The target was a ThiS family protein from unclassified Chloroflexota.

Target sequence: MNVLVEFAGISRVLTGVRDLPFSLEPGTSYRDLIRQLGTRFPALVGQVITPDGDALIPENKIALNGRRMIQESEMDTFPCEGDRLVLMSILAGG

Starting nanobody (numbered sequentially, like the target): QVQLVESGGGSVQAGGSLRLSCAASGSTFSILAAGWFRQAPGKEREGVAALYPGVGETYYANSVKGRFTVSLDNAKNTVYLQMNSLKPEDTALYYCAAFVRPLDSDDPGEEYYYWGQGTQVTVSA

A model of the two together, with the target as the first chain:
């Protein structure tokens, strides 16, 4: 399954890239994707992603297809083939 | 190049109100996301509020929910933070941040993240 991850706000600065295609195993949740993002881009950890690597710092969000934000209660749900996921990170964590 | 300028800070007694403004200078652009964070002396930065106009959503820290309101005036490209029922614990330097796209750009990859120099808010007991 393939998704496009786009970086907006501070995550654009921290990663140095606009977007990246990700090839995900079937059954990869948004939480699993956050872990993969933290592994691929360690600079996000502690700033956009929690120090444990398994959640977004609460003010940062994933926007789905430009339509809505993925809520904290939805982090164990799954993206679909061809989804565009924007890591919206306007506020840096401490 | 865009510069964000915060204004509206000052001193107020507990229970009072202030309205912060964050205006962009230098060029015309659309605001894709904007928000406010604060830092008190000896504390880490804390995200206060954010606004995501494209999806129509807002975020508020639990410590300010029901008291603070973030808004955007699209005509003026100005982000506001209305702060009501202020408490001494709200004393901090308040910063505005924005993710913007220049209006004269055809390239969706030309999006930039800026933050300001801050405006001081002091709430006395």

All structures and binding effects were computed rather than measured.

## Step 1: V55T, E57S

In the binder's CDR2, V55 lay against target R67, R68 and M69, and E57 against M69. Put simply, V55T with E57S was predicted to make the nanobody stick much less tightly. No reliable pose emerged. Losing hydrophobic surface at 55 or the acid at 57 could have been responsible. The starting design remained the template.

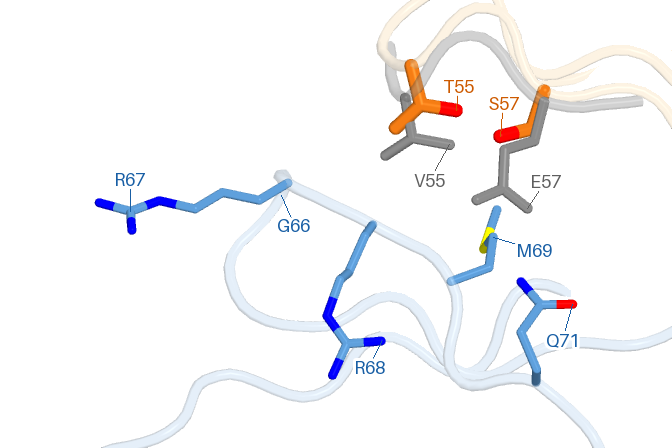
V55T and E57S overlaid on the template's pose near target R67, R68 and M69, with old side chains gray, new ones orange and target residues blue. These views use one predicted model apiece and draw its polar contacts as dashes; only those that persist from model to model count as bonds in the text.

## Step 2: Y52W, V55F, E57D, A98E

CDR2's Y52 hydrogen-bonded to the target's E59 backbone and contacted K61, M69, M88 and I90. V55 and E57 shared target M69, while CDR3's A98 grazed I90. Judged against the template, this variant's modelled hold was firmer, and it became the new template.

W52 gave up the hydrogen bond and I90 contact. F55 extended to target A63 and G66, D57 formed a salt bridge with K61, and E98 still only grazed I90. Broader packing and charge pairing probably outweighed the losses, though no mutation was isolated.

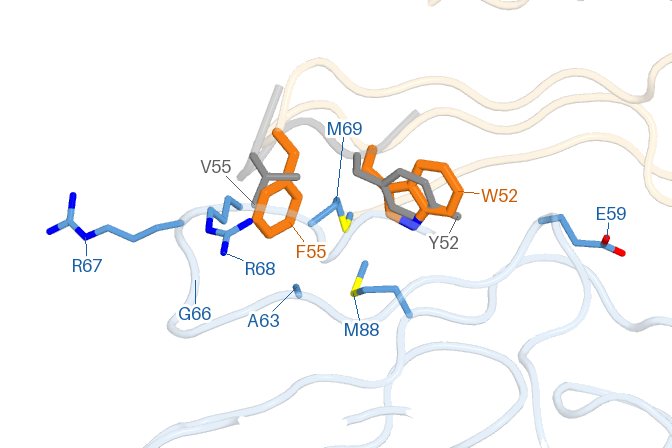
Y52W and V55F near target E59, A63, G66 to M69 and M88.

## Step 3: F99L

CDR3's F99 rested on target A8 and G9. Binding was evaluated for F99L, which helped in the prediction and was carried forward. L99 kept those contacts, while binder D107 gained a salt bridge with target R18, G109 a backbone hydrogen bond to R12, and E111 contact with A8. The smaller hydrophobe may have let the loop settle closer.

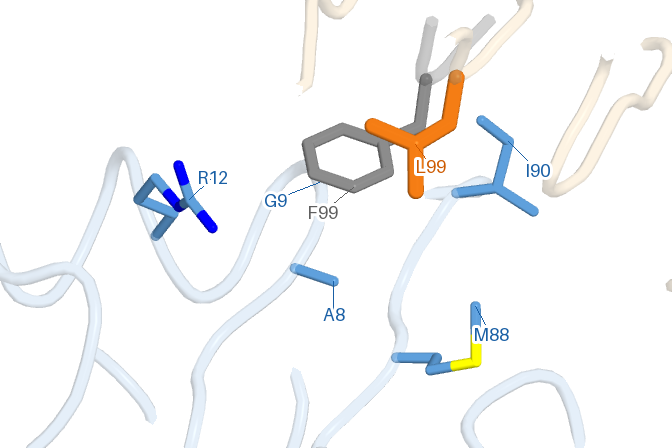
F99L near target A8, G9, R12, M88 and I90.

## Step 4: D57L

Binder D57 paired with target K61 and touched M69. On this prediction, D57L would make binding far weaker, so it was dropped. The complex could not be modelled reliably. Leucine might suit a methionine neighbor, but cannot balance a lysine's charge.

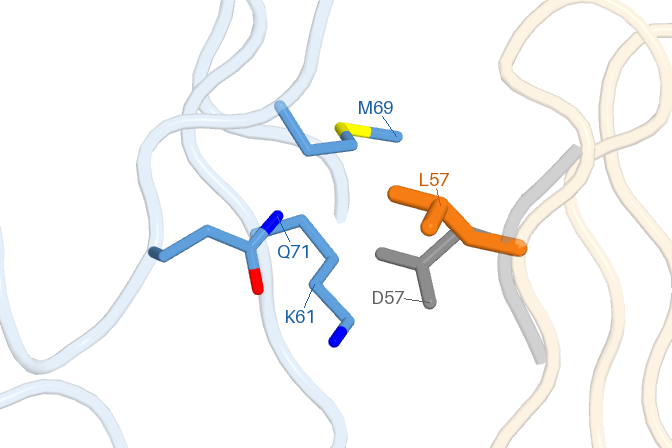
D57L overlaid on the template's pose near target K61, M69 and Q71.

## Step 5: G35W

CDR1's G35 lightly touched target I90 and L91. In the computational screen, G35W was predicted to weaken binding sharply and was discarded. No dependable pose was found, perhaps because the bulky indole filled space those target residues needed.

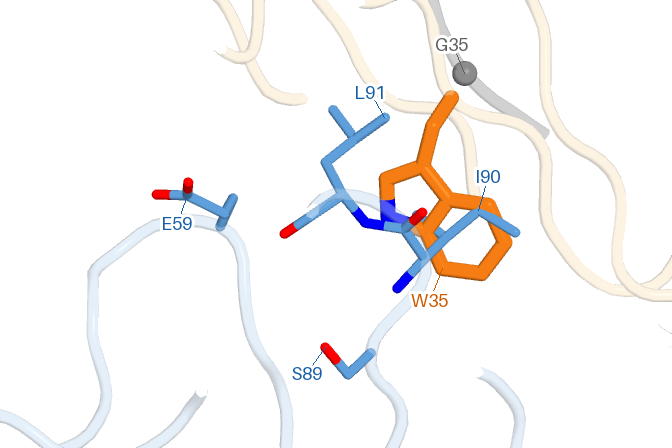
G35W overlaid on the template's pose near target S89, I90 and L91.

## Step 6: G56D, E98A

CDR2's G56 had no lasting target contact, and CDR3's E98 only brushed I90. Put simply, G56D with the reversion E98A was predicted to make the binder stick more tightly, and both entered the template. Neither new residue held a stable contact, and packing faded between binder F37 and target L91, and between binder L99 and target A8 and G9. The contacts did not explain the gain.

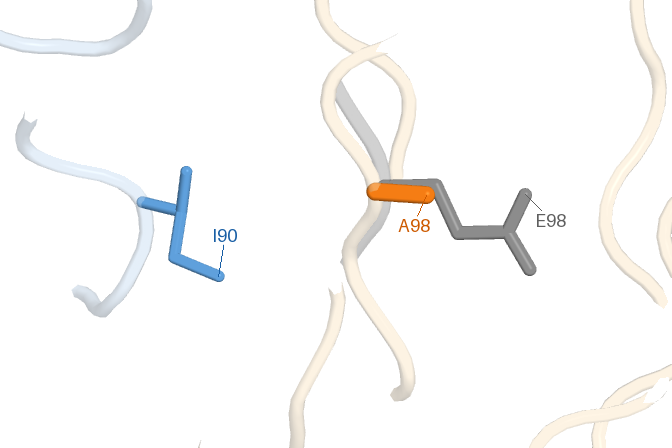
E98A near target I90.

## Step 7: G35D, T58N

Binder G35 skimmed target I90 and L91, and CDR2's T58 skimmed K61. Against the template, the variant's computed hold was far looser, and it was set aside. Its placement was uncertain. As with tryptophan, a side chain at 35 may have lacked room, though T58N could also have contributed.

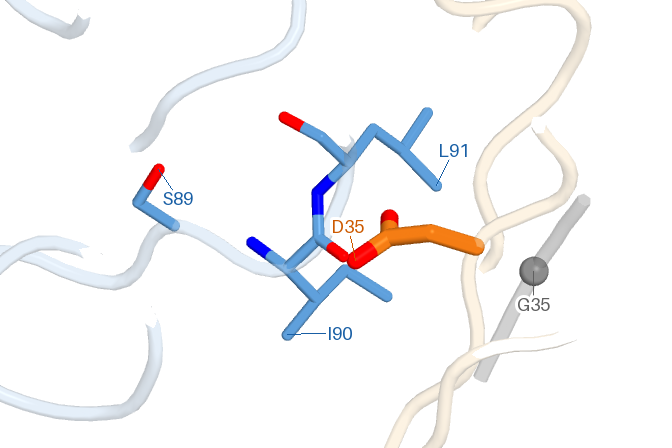
G35D overlaid on the template's pose near target S89, I90 and L91.

## Step 8: E110D

CDR3's E110 made marginal contact with target R18. When evaluated, E110D neither helped nor hurt predicted binding appreciably, so the template stood. D110 remained just as peripheral. Binder F55 replaced W52 against target M88, and E111 lost A8. Shortening a barely engaged acid apparently mattered little here.

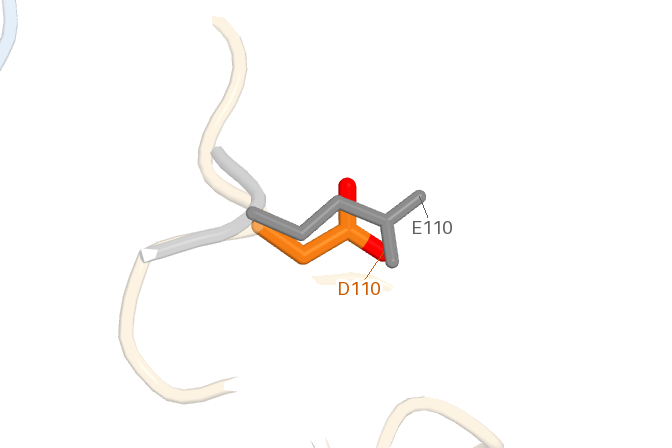
E110D, with no target residue close enough to draw.

## Step 9: Y59L, G109L, Y113K

CDR2's Y59 contacted target P58, E59 and L91. In CDR3, G109's backbone hydrogen-bonded to R12, while Y113 covered G9, I10 and I90 and hydrogen-bonded to the I90 backbone. On this prediction, the mutations would make binding much weaker, and none was kept.

L109 added contacts with target E6 and R18, but L59 lost L91 and K113 merely grazed I10 and G94. Removing the tyrosines from these nonpolar surfaces likely cost more than L109 supplied.

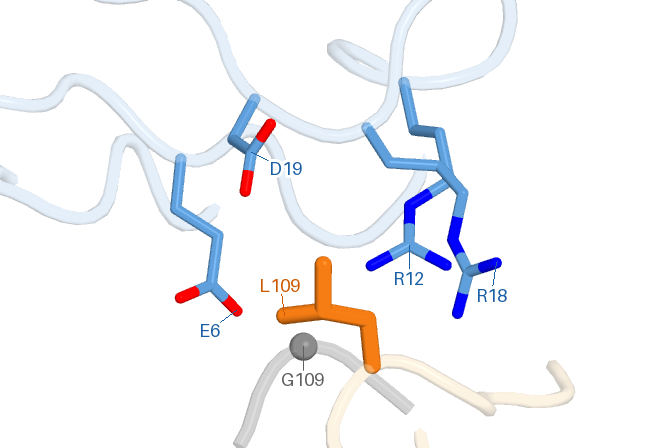
G109L near target E6, R12, R18 and D19.

## Step 10: D57G

Binder D57 still held target K61 and lay against M69. In the screen, D57G was predicted to weaken binding greatly and was rejected. G57 lost the salt bridge and scarcely reached M69. Together with D57L, this suggested that the carboxylate itself mattered.

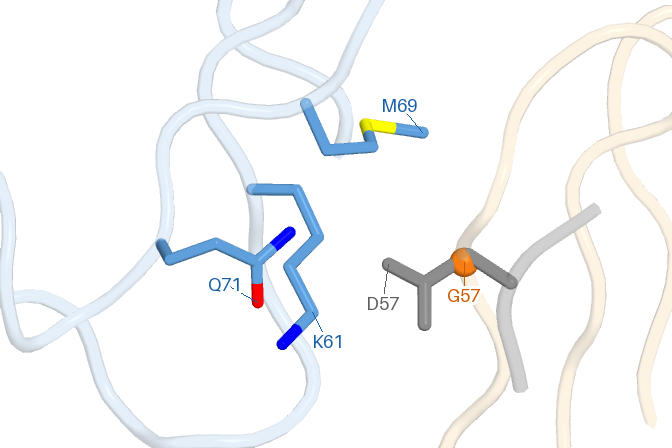
D57G near target K61, M69 and Q71.

## Step 11: F55Y, Y59F, L99A

Binder F55 covered target A63 and G66 to M69, Y59 touched P58, E59 and L91, and L99 loosely met A8, G9, M88 and I90. Put simply, the variant was expected to stick far less tightly, leaving the template unchanged. Y55 kept the patch and added M88, but F59 lost L91 and A99 retained only a glancing I90 contact. Thinner packing at 59 and 99 was a plausible cause.

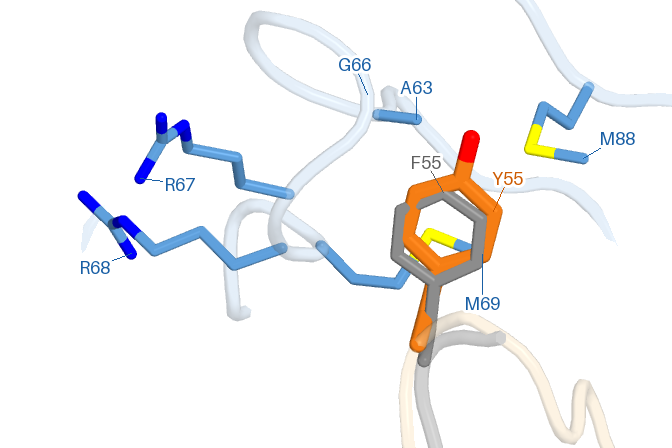
F55Y near target A63, G66 to M69 and M88.

## Step 12: P102L, G109D, E110D

In CDR3, P102 had no persistent target contact, G109 hydrogen-bonded through its backbone to R12, and E110 grazed R18. Judged against the template, the variant's predicted hold was firmer, and all three mutations were adopted.

L102 made no lasting contact and D109 lost the hydrogen bond, but D110 now formed salt bridges with target R12 and R18. Since E110D alone had changed little, the accompanying mutations may have repositioned the acid toward these arginines.

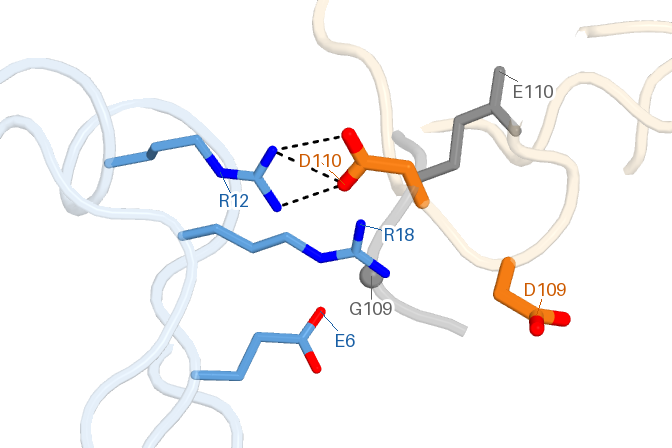
E110D and G109D near target E6, R12 and R18.

## Step 13: L99E

Binder L99 now nestled against target A8, M88 and I90. When evaluated, L99E hurt predicted binding badly and was not retained. E99 traded that packing for a hydrogen bond to the target's G9 backbone, and framework G47 lost its backbone bond to target A92. A charge probably suited this hydrophobic patch poorly.

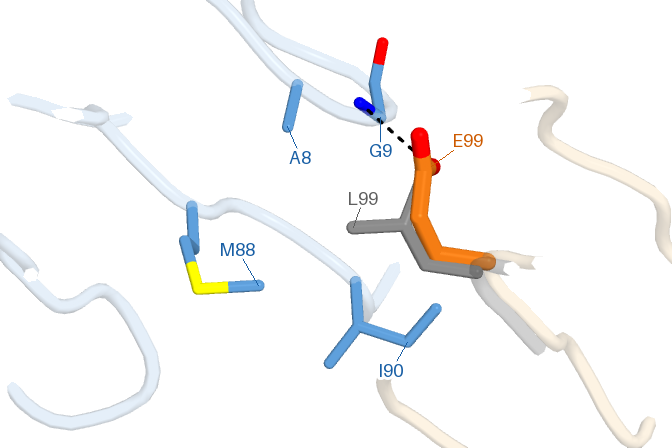
L99E near target A8, G9, M88 and I90.

## Step 14: L99Y, R101E

Binder L99 contacted target A8, M88 and I90, while CDR3's R101 sat near the like-charged R84. On this prediction, the pair would make binding far weaker, so the template stayed.

Y99 touched target A8 and G9 and hydrogen-bonded to R12, but left M88 and I90. E101 found no stable partner, and the framework's F37 and G47 lost target A92. A ring at 99 may have fitted less well, echoing step 3, but R101E's share was unresolved.

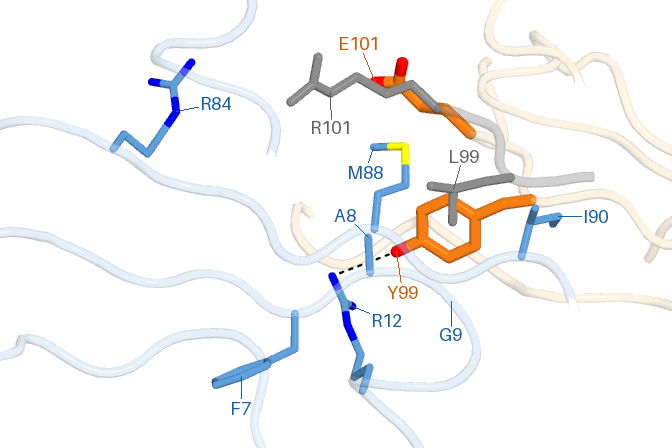
L99Y and R101E near target A8, G9, R12, R84, M88 and I90.

## Step 15: F55I, T58G, D107W, Y113R

Binder F55 spanned target A63, G66 to M69 and M88, and T58 brushed K61. D107 paired with R18, and Y113 lay over G9, I10 and I90. In the screen, these mutations were predicted to weaken binding severely and were abandoned. No trustworthy pose resulted. Losing both aromatic contacts and a salt bridge together was probably too much.

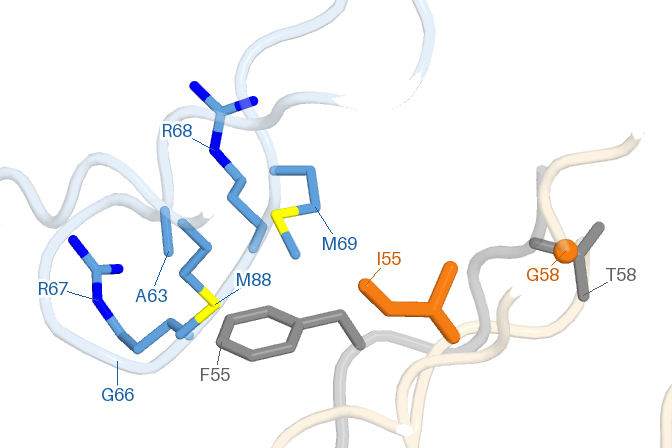
F55I and T58G overlaid on the template's pose near target A63, G66 to M69 and M88.

## Step 16: Y59G, D109E, D110S

Binder Y59 leaned on target P58, E59 and L91, D109 grazed R18, and D110 bridged R12 and R18. Put simply, the variant was predicted to stick much less tightly and was not adopted. Its binding mode was unresolved. Glycine could not replace the ring's packing, nor serine the charge, and either loss might have been decisive.

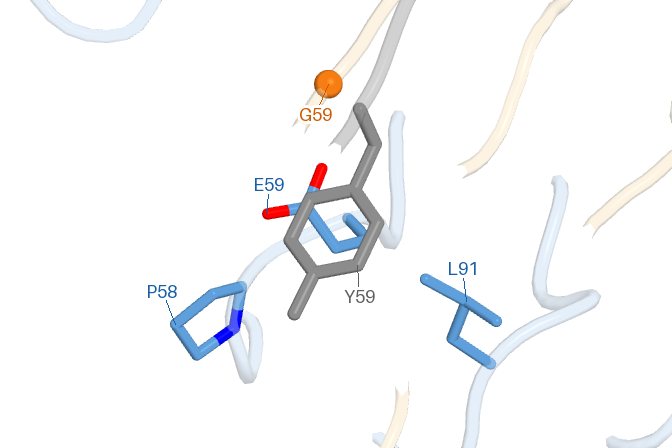
Y59G near target P58, E59 and L91.

## What the predictions favored

The best design came from step 12 and was predicted to bind far better than the start, with a confidently modelled interface. It carried Y52W, V55F, G56D, E57D, F99L, P102L, G109D and E110D.

Final sequence: QVQLVESGGGSVQAGGSLRLSCAASGSTFSILAAGWFRQAPGKEREGVAALWPGFDDTYYANSVKGRFTVSLDNAKNTVYLQMNSLKPEDTALYYCAALVRLLDSDDPDDEYYYWGQGTQVTVSA

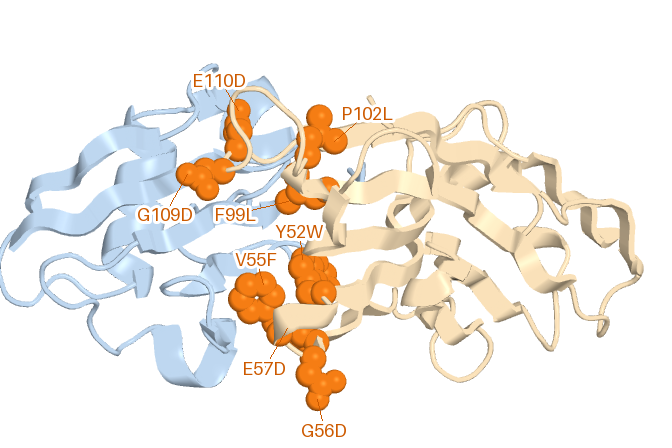
The whole final complex, with the target pale blue, the binder pale orange and side chains differing from the start as orange spheres.

The predictions favored a snug fit around the target's I90 to A92 segment, supplied by binder A33, F37, R45, G47 and A50, with glycine left at 35. Aromatics covered the surrounding surfaces: binder W52 and F55 around target M69, Y59 on P58 and L91, and Y113 on G9, I10 and I90. Evidence for these came from combined mutations. At binder 99, facing target A8, M88 and I90, a medium-sized hydrophobe did best.

The target's basic residues favored acidic partners: binder D57 for K61, D107 and D110 for R18, and D110 and E111 for R12. The predictions argued against removing the acid at 57, placing charge at 99, crowding position 35, or giving up the tyrosines at 59 and 113.